Interviewer: How does an antibody grip a site where greasy helical side chains sit among charges, beside a basic loop? Our target is the ATP-cone domain of the transcriptional repressor NrdR from Deinococcus radiodurans.

Target sequence: LMVVKRSGVREAFNPDKLLRGLALASEKRPVEEAALRTFAYSFEDEVQGGEIPTEEIGRRAMTFLRPLDDVAYIRFASVYRDFDSLER

Starting antibody Fv: VH: QVQLQQSGPRLVRPSQTLSLTCAISGDSITNPLSIWSWIRQSPSRGLEWLGRTFYEEGFHNKYAVSVESRITVNPDTSRNQFTLQLNSVTPEDTALYYCARIVLDPSTGELSFYWGQGTLVTVSS VL: QSALTQPASVSGSPGQSITISCTGTSSNIGGNDNVHWYQQHPDKAPKVLLYEVDNRPSGVSSRFSGSKSGNTASLTISGLQAEDQADYHCQSDTANTGYVFGGGTKLTVL

Modelled complex:
């Protein structure tokens, strides 16, 4: 699975990068880490065509968080349109 | 400065619908970093969260289980306000009603909390 | 019955420190750091003092601090002052029901 950044650069999908972003947004919130991990690691099975834009990854993560916790959701949403900047 | 100004009737008869409005100044009801809530307070029940809405490609509502069959939170983008409707009220719905806002500062990750002035609603015949 | 238990009242003298407890279960307070504290003076809306256990917003005095151990969160007020006389409420977020509150504690400053 390849991620297509807004610059056009392509890189391999890293589920640990996504999981770190989700975990940071969920810090101190009543969100199960296992649910975050399951989402991040099952992501490749759900994407057809072998490529996905960076902003689509953020949008799907926001859809996943929306029913779980309000504050975790808005914390993640504050950076979702620029998923490339979640490198940590 | 963000302000939440409440309005609505102070007396409602049993079985009718309680309707309160929270007008927002200093922020938009569609600000994706804000969560808009209704909370009430009574001597017998203390503080109770009733429900909230927030905007992300449309409004997303969540309600407390205790009132979910009777409650609606209605955002209004043209008036920059949100309304509480609580159907089929009884004297047990007598309370001081507050609207509230939680907002994220994306640069610091801090939350800020804002409350309206409160509206005492009495349900009696 | 409130989901979170607070003492109904506490009292202290000016200059002293007091602690208000908020006890829940492993499914709320014990499960994570999702506890908030509010101060409410008579005829006023609640005002947040601490969120997520120990985060103090700008404008809140450093005399207010928070902690959590097991299923119990604590609000400590040091250097008690007359204006601290108020009701204090704890709140915890839960995955199931959203937000739950304690029954409140009336603080009297003697």
């Amino acid at each position: 699975l390849m991620v297509v950044k807004r610059s056009g650069v392509r890189e391999a999908f890293n589920p640990d990068k996504l999981l770190r972003g989700l975990a940071l947004a969920s810090e101190k919130r009543p969100v199960e880490e296992a649910a975050l991990r399951t989402f991040a690691y099952s992501f490749e099975d759900e994407v057809q065509g072998g490529e996905i834009p960076t902003e689509e990854i953020g949008r799907r993560a926001m859809t996943f968080l929306r029913p779980l916790d309000d504050v975790a959701y808005i914390r993640f949403a504050s950076v979702y349109r620029d998923f490339d900047s979640l490198e940590r | 400065q963000v302000q939440l100004q409440q309005s609505g009737p102070r007396l409602v008869r049993p079985s009718q619908t309680l309707s309160l409005t929270c007008a927002i100044s200093g922020d938009s009801i569609t600000n994706p970093l804000s969560i808009w809530s209704w909370i009430r307070q009574s001597p017998s029940r203390g503080l109770e969260w009733l429900g909230r809405t927030f905007y992300e490609e449309g409004f997303h509502n969540k309600y407390a289980v205790s009132v979910e069959s009777r409650i609606t939170v209605n955002p209004d983008t043209s008036r920059n306000q949100f309304t509480l409707q609580l159907n089929s009220v009884t004297p047990e719905d007598t309370a001081l009603y507050y609207c509230a806002r939680i907002v994220l500062d994306p640069s610091t990750g801090e939350l800020s909390f804002y409350w309206g002035q409160g509206t005492l609603v009495t349900v009696s015949s | 019955q409130s989901a979170l238990t607070q003492p109904a009242s506490v009292s202290g003298s000016p200059g002293q420190s007091i602690t208000i407890s908020c006890t829940g279960t492993s499914s709320n307070i014990g499960g994570n750091d999702n506890v908030h504290w509010y101060q409410q003076h008579p005829d006023k809306a609640p005002k947040v003092l601490l969120y997520e256990v120990d985060n103090r917003p700008s404008g809140v005095s450093s005399r207010f601090s928070g902690s959590k151990s097991g299923n119990t969160a604590s609000l400590t007020i040091s250097g008690l002052q007359a204006e601290d006389q108020a009701d204090y409420h704890c709140q915890s977020d839960t995955a199931n029901t959203g937000y739950v509150f304690g029954g409140g504690t009336k603080l009297t400053v003697l």

Designer: Every structure and change in binding here is predicted, not measured. Numbering runs sequentially along each chain. Antibody residues are marked heavy or light; the others belong to the target.

Interviewer: Heavy Ile35, in CDR-H1, rests against Asp70 and Ile74. What's the likely effect of Ile35His?

Designer: Likely a loss in binding. The histidine cannot be placed reliably, though a polar ring may fit poorly here. The starting design remains our template, the best so far.

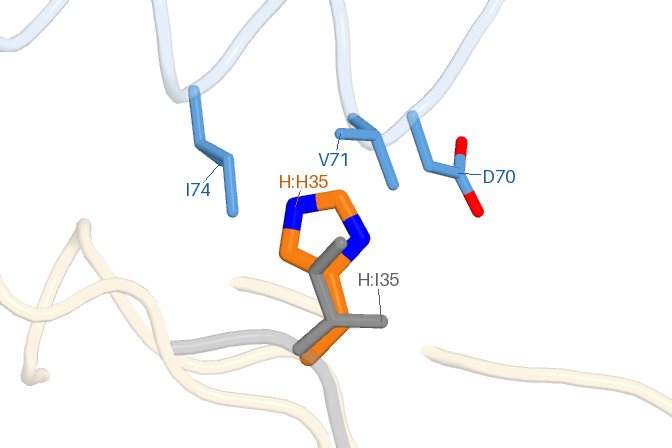
Heavy Ile35His, with the old side chain gray, the new one orange, and target Asp70, Val71 and Ile74 blue. The close-ups each come from a single predicted structure, whose polar contacts are dashed; the description keeps to bonds found in a majority of the models.

Interviewer: Light Glu52, in CDR-L2, forms salt bridges with Arg29 and Arg75, and meets Lys28 through packing and a backbone hydrogen bond. Would Glu52Asn likely compromise the hold?

Designer: Yes, likely severely. Its geometry is uncertain, but a neutral asparagine cannot replace those salt bridges.

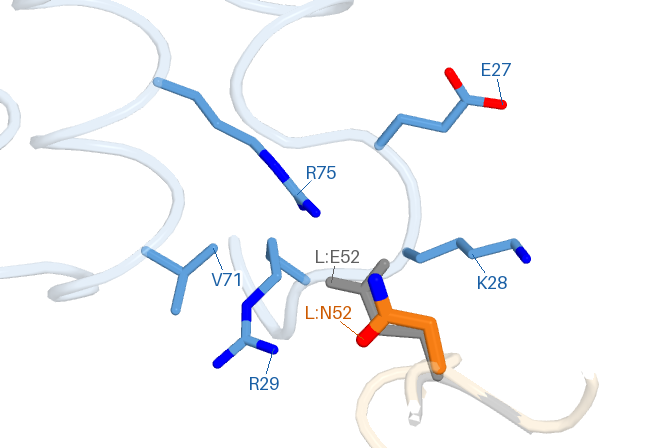
Light Glu52Asn, overlaid on the template's pose, with target Lys28, Arg29 and Arg75.

Interviewer: Heavy Glu56, in CDR-H2, pairs with Arg66 and both touches and hydrogen-bonds Tyr73. Identify the impact of Glu56Tyr.

Designer: Predicted binding strength is about the same. Tyrosine lies against Met62 and Tyr73, perhaps trading polar bonds for comparable packing.

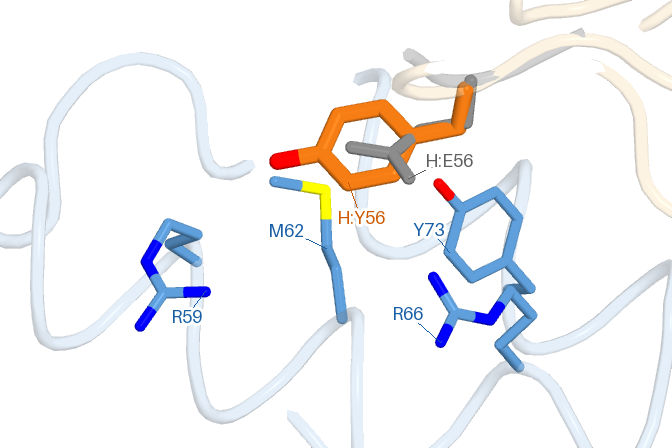
Heavy Glu56Tyr with target Met62, Arg66 and Tyr73.

Interviewer: Nearby, heavy Phe54 leans on Arg66 and Tyr73. True or false: Phe54Ile strengthens binding.

Designer: True, predicted binding improves greatly, and this variant becomes the template. Isoleucine contacts Asp70 and Tyr73, and heavy Leu33 reaches Ala77, although light Glu52 loses its backbone bond to Lys28. The smaller, branched side chain may let the helix settle better.

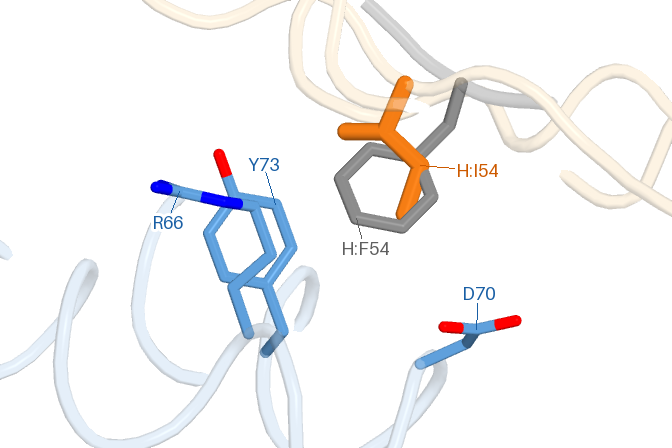
Heavy Phe54Ile with target Arg66, Asp70 and Tyr73.

Interviewer: Heavy Glu56 now touches Met62 as well as Arg66 and Tyr73. What verdict would you give Glu56Leu?

Designer: Neutral; modelled binding is flat, so glutamate stays. Leucine keeps the Met62 and Tyr73 packing, and light Thr97 meets Asp70. Again, the salt bridge looks replaceable.

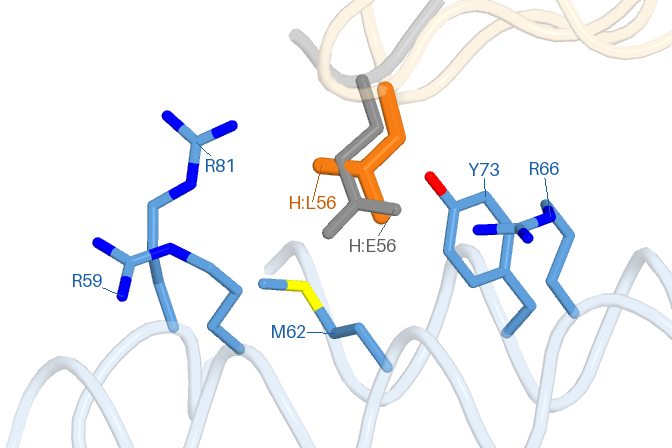
Heavy Glu56Leu with target Met62, Arg66 and Tyr73.

Interviewer: Light Thr94, in CDR-L3, only grazes Pro30. Tell me what Thr94Asp does to affinity.

Designer: It is predicted to lower it. Aspartate finds no lasting partner, though light Asn32 gains contact with Lys28. Another negative charge beside light Asp93 may be costly, but the contacts don't settle it.

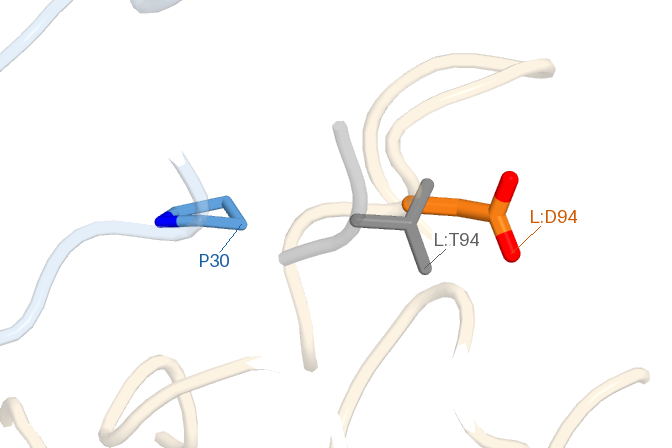
Light Thr94Asp with target Pro30.

Interviewer: Back to heavy Ile35, against Asp70 and Ile74. What's the likely effect of Ile35Val?

Designer: Likely a gain, and the swap joins the template. Valine still meets Asp70, while light Thr97 gains a hydrogen bond to the Pro67 backbone. Trimming one carbon may ease the fit while keeping the position nonpolar.

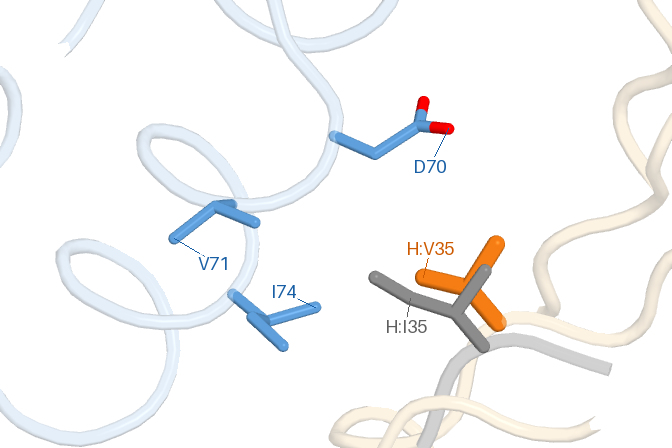
Heavy Ile35Val with target Asp70, Val71 and Ile74.

Interviewer: Heavy Val35 now sits against Asp70. Would Val35Arg likely compromise the hold?

Designer: Yes, likely by a lot, despite a new salt bridge to Asp70 and another from light Asp54 to Lys28. Heavy Arg52 and light Asn96 lose hydrogen bonds to the backbones of Arg66 and Leu68, respectively. Arginine's bulk probably disturbs the surrounding fit.

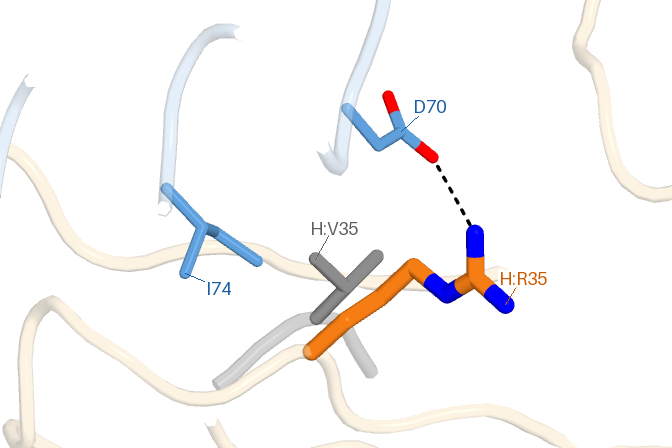
Heavy Val35Arg with target Asp70 and Ile74.

Interviewer: Light Asn96, in CDR-L3, hydrogen-bonds Leu68, backbone to backbone. Identify the impact of Asn96Leu.

Designer: Computed binding strength decreases. Leucine makes no stable contact, light Thr97 loses its bonds to Pro67 and Leu68, and light Asp93 approaches the like-charged Asp69. Asparagine may support the loop shape that aligns these backbones.

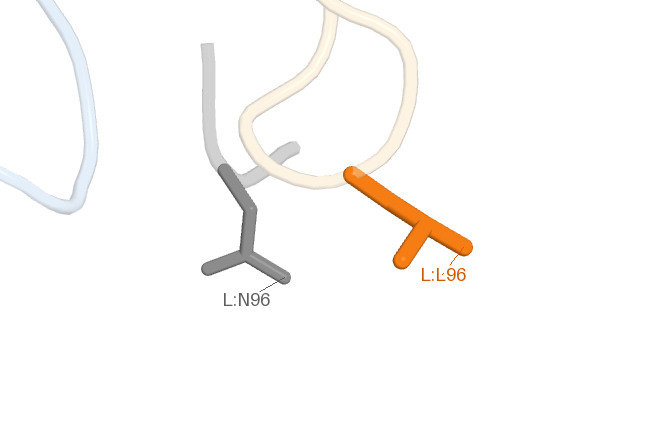
Light Asn96Leu, with the earlier binder overlaid on the new pose.

Interviewer: Light Asn34, in CDR-L1, brushes Lys28, Arg29 and Pro30. True or false: Asn34Met strengthens binding.

Designer: False; predicted binding gets much weaker. Methionine and light Ala95 press against Pro30, but light Asn96 and Thr97 lose their bonds to the target backbone. The longer side chain may displace CDR-L3.

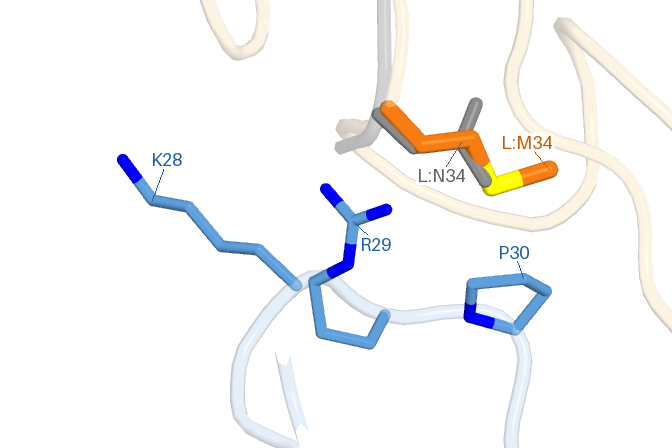
Light Asn34Met with target Lys28, Arg29 and Pro30.

Interviewer: Light His36, in the same loop, just reaches Arg29. What verdict would you give His36Glu?

Designer: Neutral; expected binding is flat, and histidine stays. Glutamate also only skims Arg29. Light Asp93 loses its Arg29 salt bridge and light Asn96 its Leu68 bond, so the contacts don't explain the tolerance.

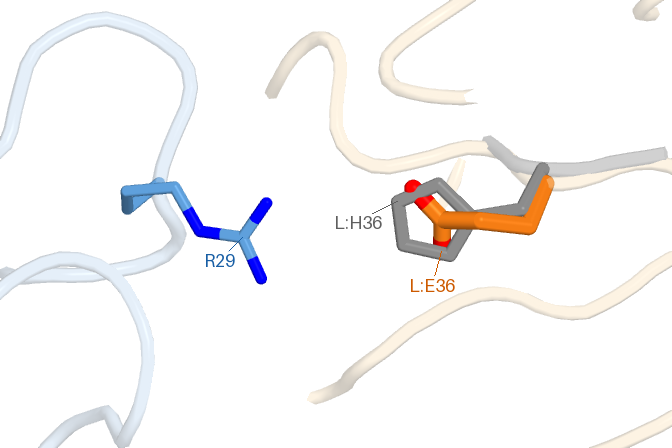
Light His36Glu with target Arg29.

Interviewer: Light Asn34 still lies at the edge of Lys28, Arg29 and Pro30. Tell me what Asn34Ala does to affinity.

Designer: It raises predicted affinity, and the template takes this swap. Alanine's backbone hydrogen-bonds to that of Lys28. A small side chain plausibly permits a close approach that methionine would obstruct.

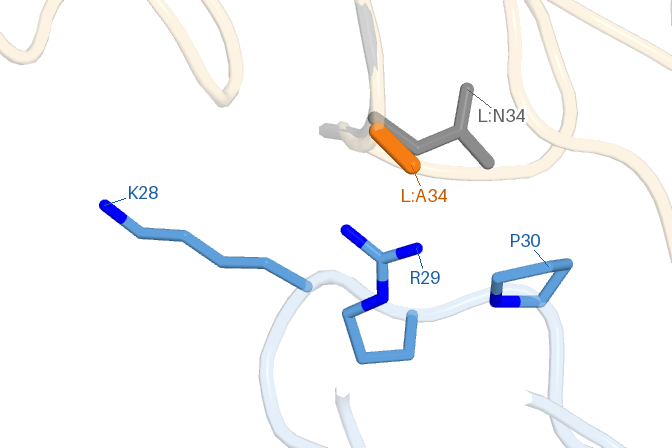
Light Asn34Ala with target Lys28, Arg29 and Pro30.

Interviewer: Heavy Gly109, in CDR-H3, has marginal contact with Arg75. What's the likely effect of Gly109Gln?

Designer: Likely no real change. Glutamine hydrogen-bonds to Ser78, perhaps only repaying the cost of shedding water and ordering a flexible side chain.

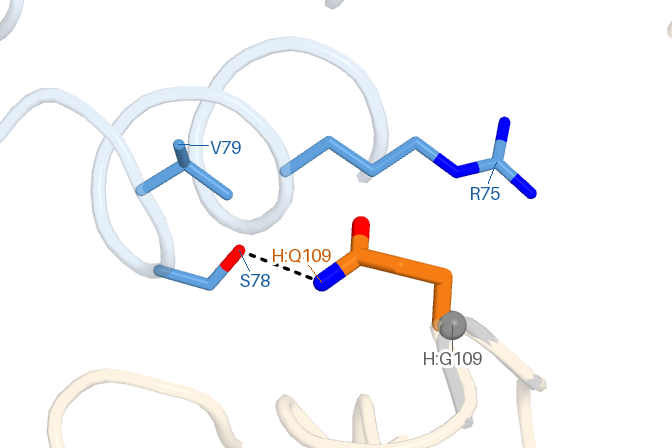
Heavy Gly109Gln with target Arg75, Ser78 and Val79.

Interviewer: So heavy Gly109 remains, grazing Arg75. Would Gly109Ala likely compromise the hold?

Designer: Unlikely; the hold probably stays the same. Alanine has no persistent target contact, suggesting a permissive position. The template keeps glycine.

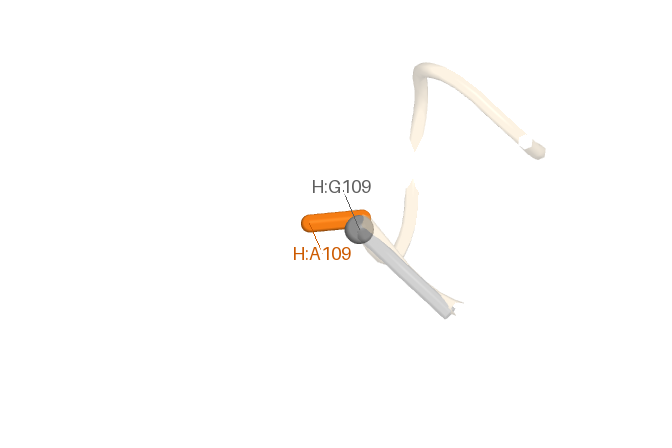
Close-up of heavy Gly109Ala.

Interviewer: Heavy Leu111, also in CDR-H3, rests on Val71. Identify the impact of Leu111Gln.

Designer: Modelled binding strength decreases. Glutamine still touches Val71, while heavy Leu33 loses contact with Ile74. A polar amide is probably a poorer partner for this greasy patch.

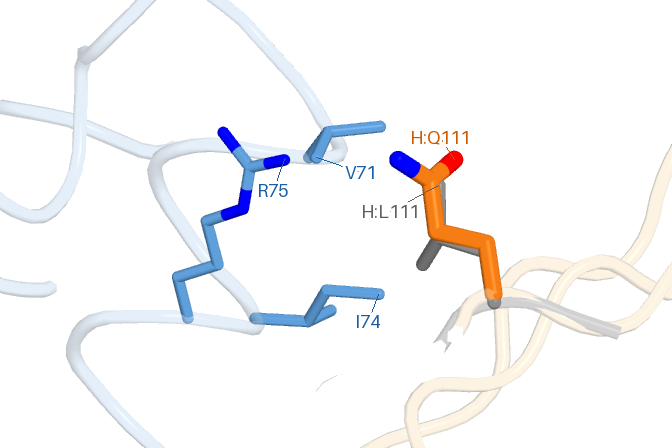
Heavy Leu111Gln with target Val71, Ile74 and Arg75.

Interviewer: Light Asp54, in CDR-L2, scarcely contacts Lys28 in this template. True or false: Asp54Trp strengthens binding.

Designer: False; predicted binding is essentially unchanged, so aspartate stays. Tryptophan finds no steady partner, suggesting a peripheral position. Heavy Glu56 gains contact with Met62, while heavy Leu33 leaves Ile74.

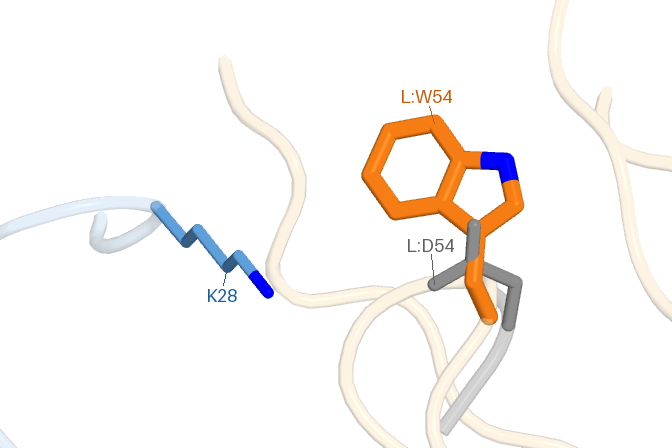
Light Asp54Trp with target Lys28.

Interviewer: Light Tyr99, in CDR-L3, hydrogen-bonds to Asp70. What verdict would you give Tyr99Lys?

Designer: Neutral; computed binding is flat, and tyrosine stays. Lysine forms a salt bridge with Asp70, apparently an even exchange of polar interactions.

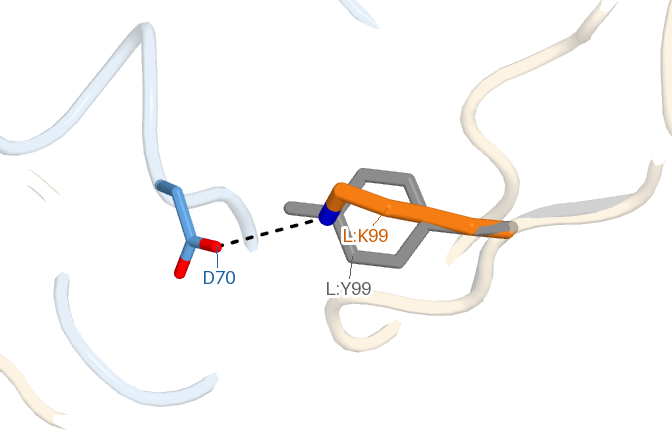
Light Tyr99Lys with target Asp70.

Interviewer: Which variant ranks best overall?

Designer: The one carrying heavy Ile35Val, heavy Phe54Ile and light Asn34Ala. It is predicted to bind far better than the start, with a confidently modelled interface.

Its sequence: VH: QVQLQQSGPRLVRPSQTLSLTCAISGDSITNPLSVWSWIRQSPSRGLEWLGRTIYEEGFHNKYAVSVESRITVNPDTSRNQFTLQLNSVTPEDTALYYCARIVLDPSTGELSFYWGQGTLVTVSS VL: QSALTQPASVSGSPGQSITISCTGTSSNIGGNDAVHWYQQHPDKAPKVLLYEVDNRPSGVSSRFSGSKSGNTASLTISGLQAEDQADYHCQSDTANTGYVFGGGTKLTVL

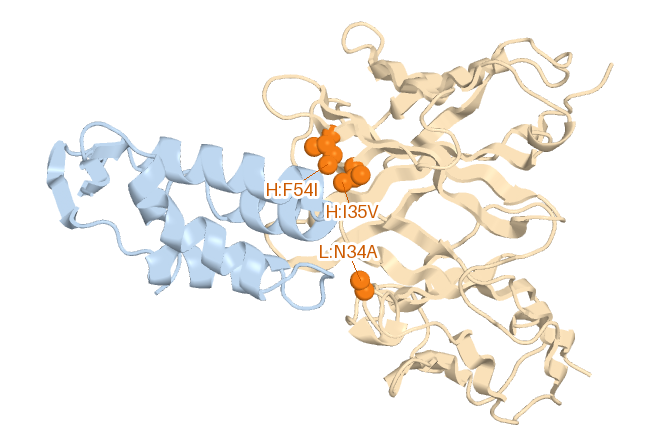
The whole final complex, with the target pale blue, the binder pale orange and side chains that differ from the start as orange spheres.

Interviewer: What does this target want from a binder?

Designer: Along the helical face, the predictions favor compact nonpolar side chains: heavy Val35 against Asp70 and Ile74, and heavy Ile54 against Asp70 and Tyr73. Heavy Leu111 covers Val71. Heavy Leu33 and Leu104 extend the packing, and heavy Arg52 pairs with Asp70, though no swap tests those three.

At the basic loop, they favor an acid at light 52, bridging Arg29 and the helical Arg75, and a small residue at light 34, whose backbone meets Lys28. They also favor keeping light Asn96 and Thr97 aligned with the backbone of Pro67 and Leu68.

Heavy 56 and 109 and light 36, 54 and 99 tolerate the swaps tried, without clear benefit. The predictions disfavor bulk at heavy 35 or light 34, neutralizing light 52, an amide at heavy 111, an acid at light 94 and leucine at light 96. Here, a better fit appears to be worth more than an added salt bridge.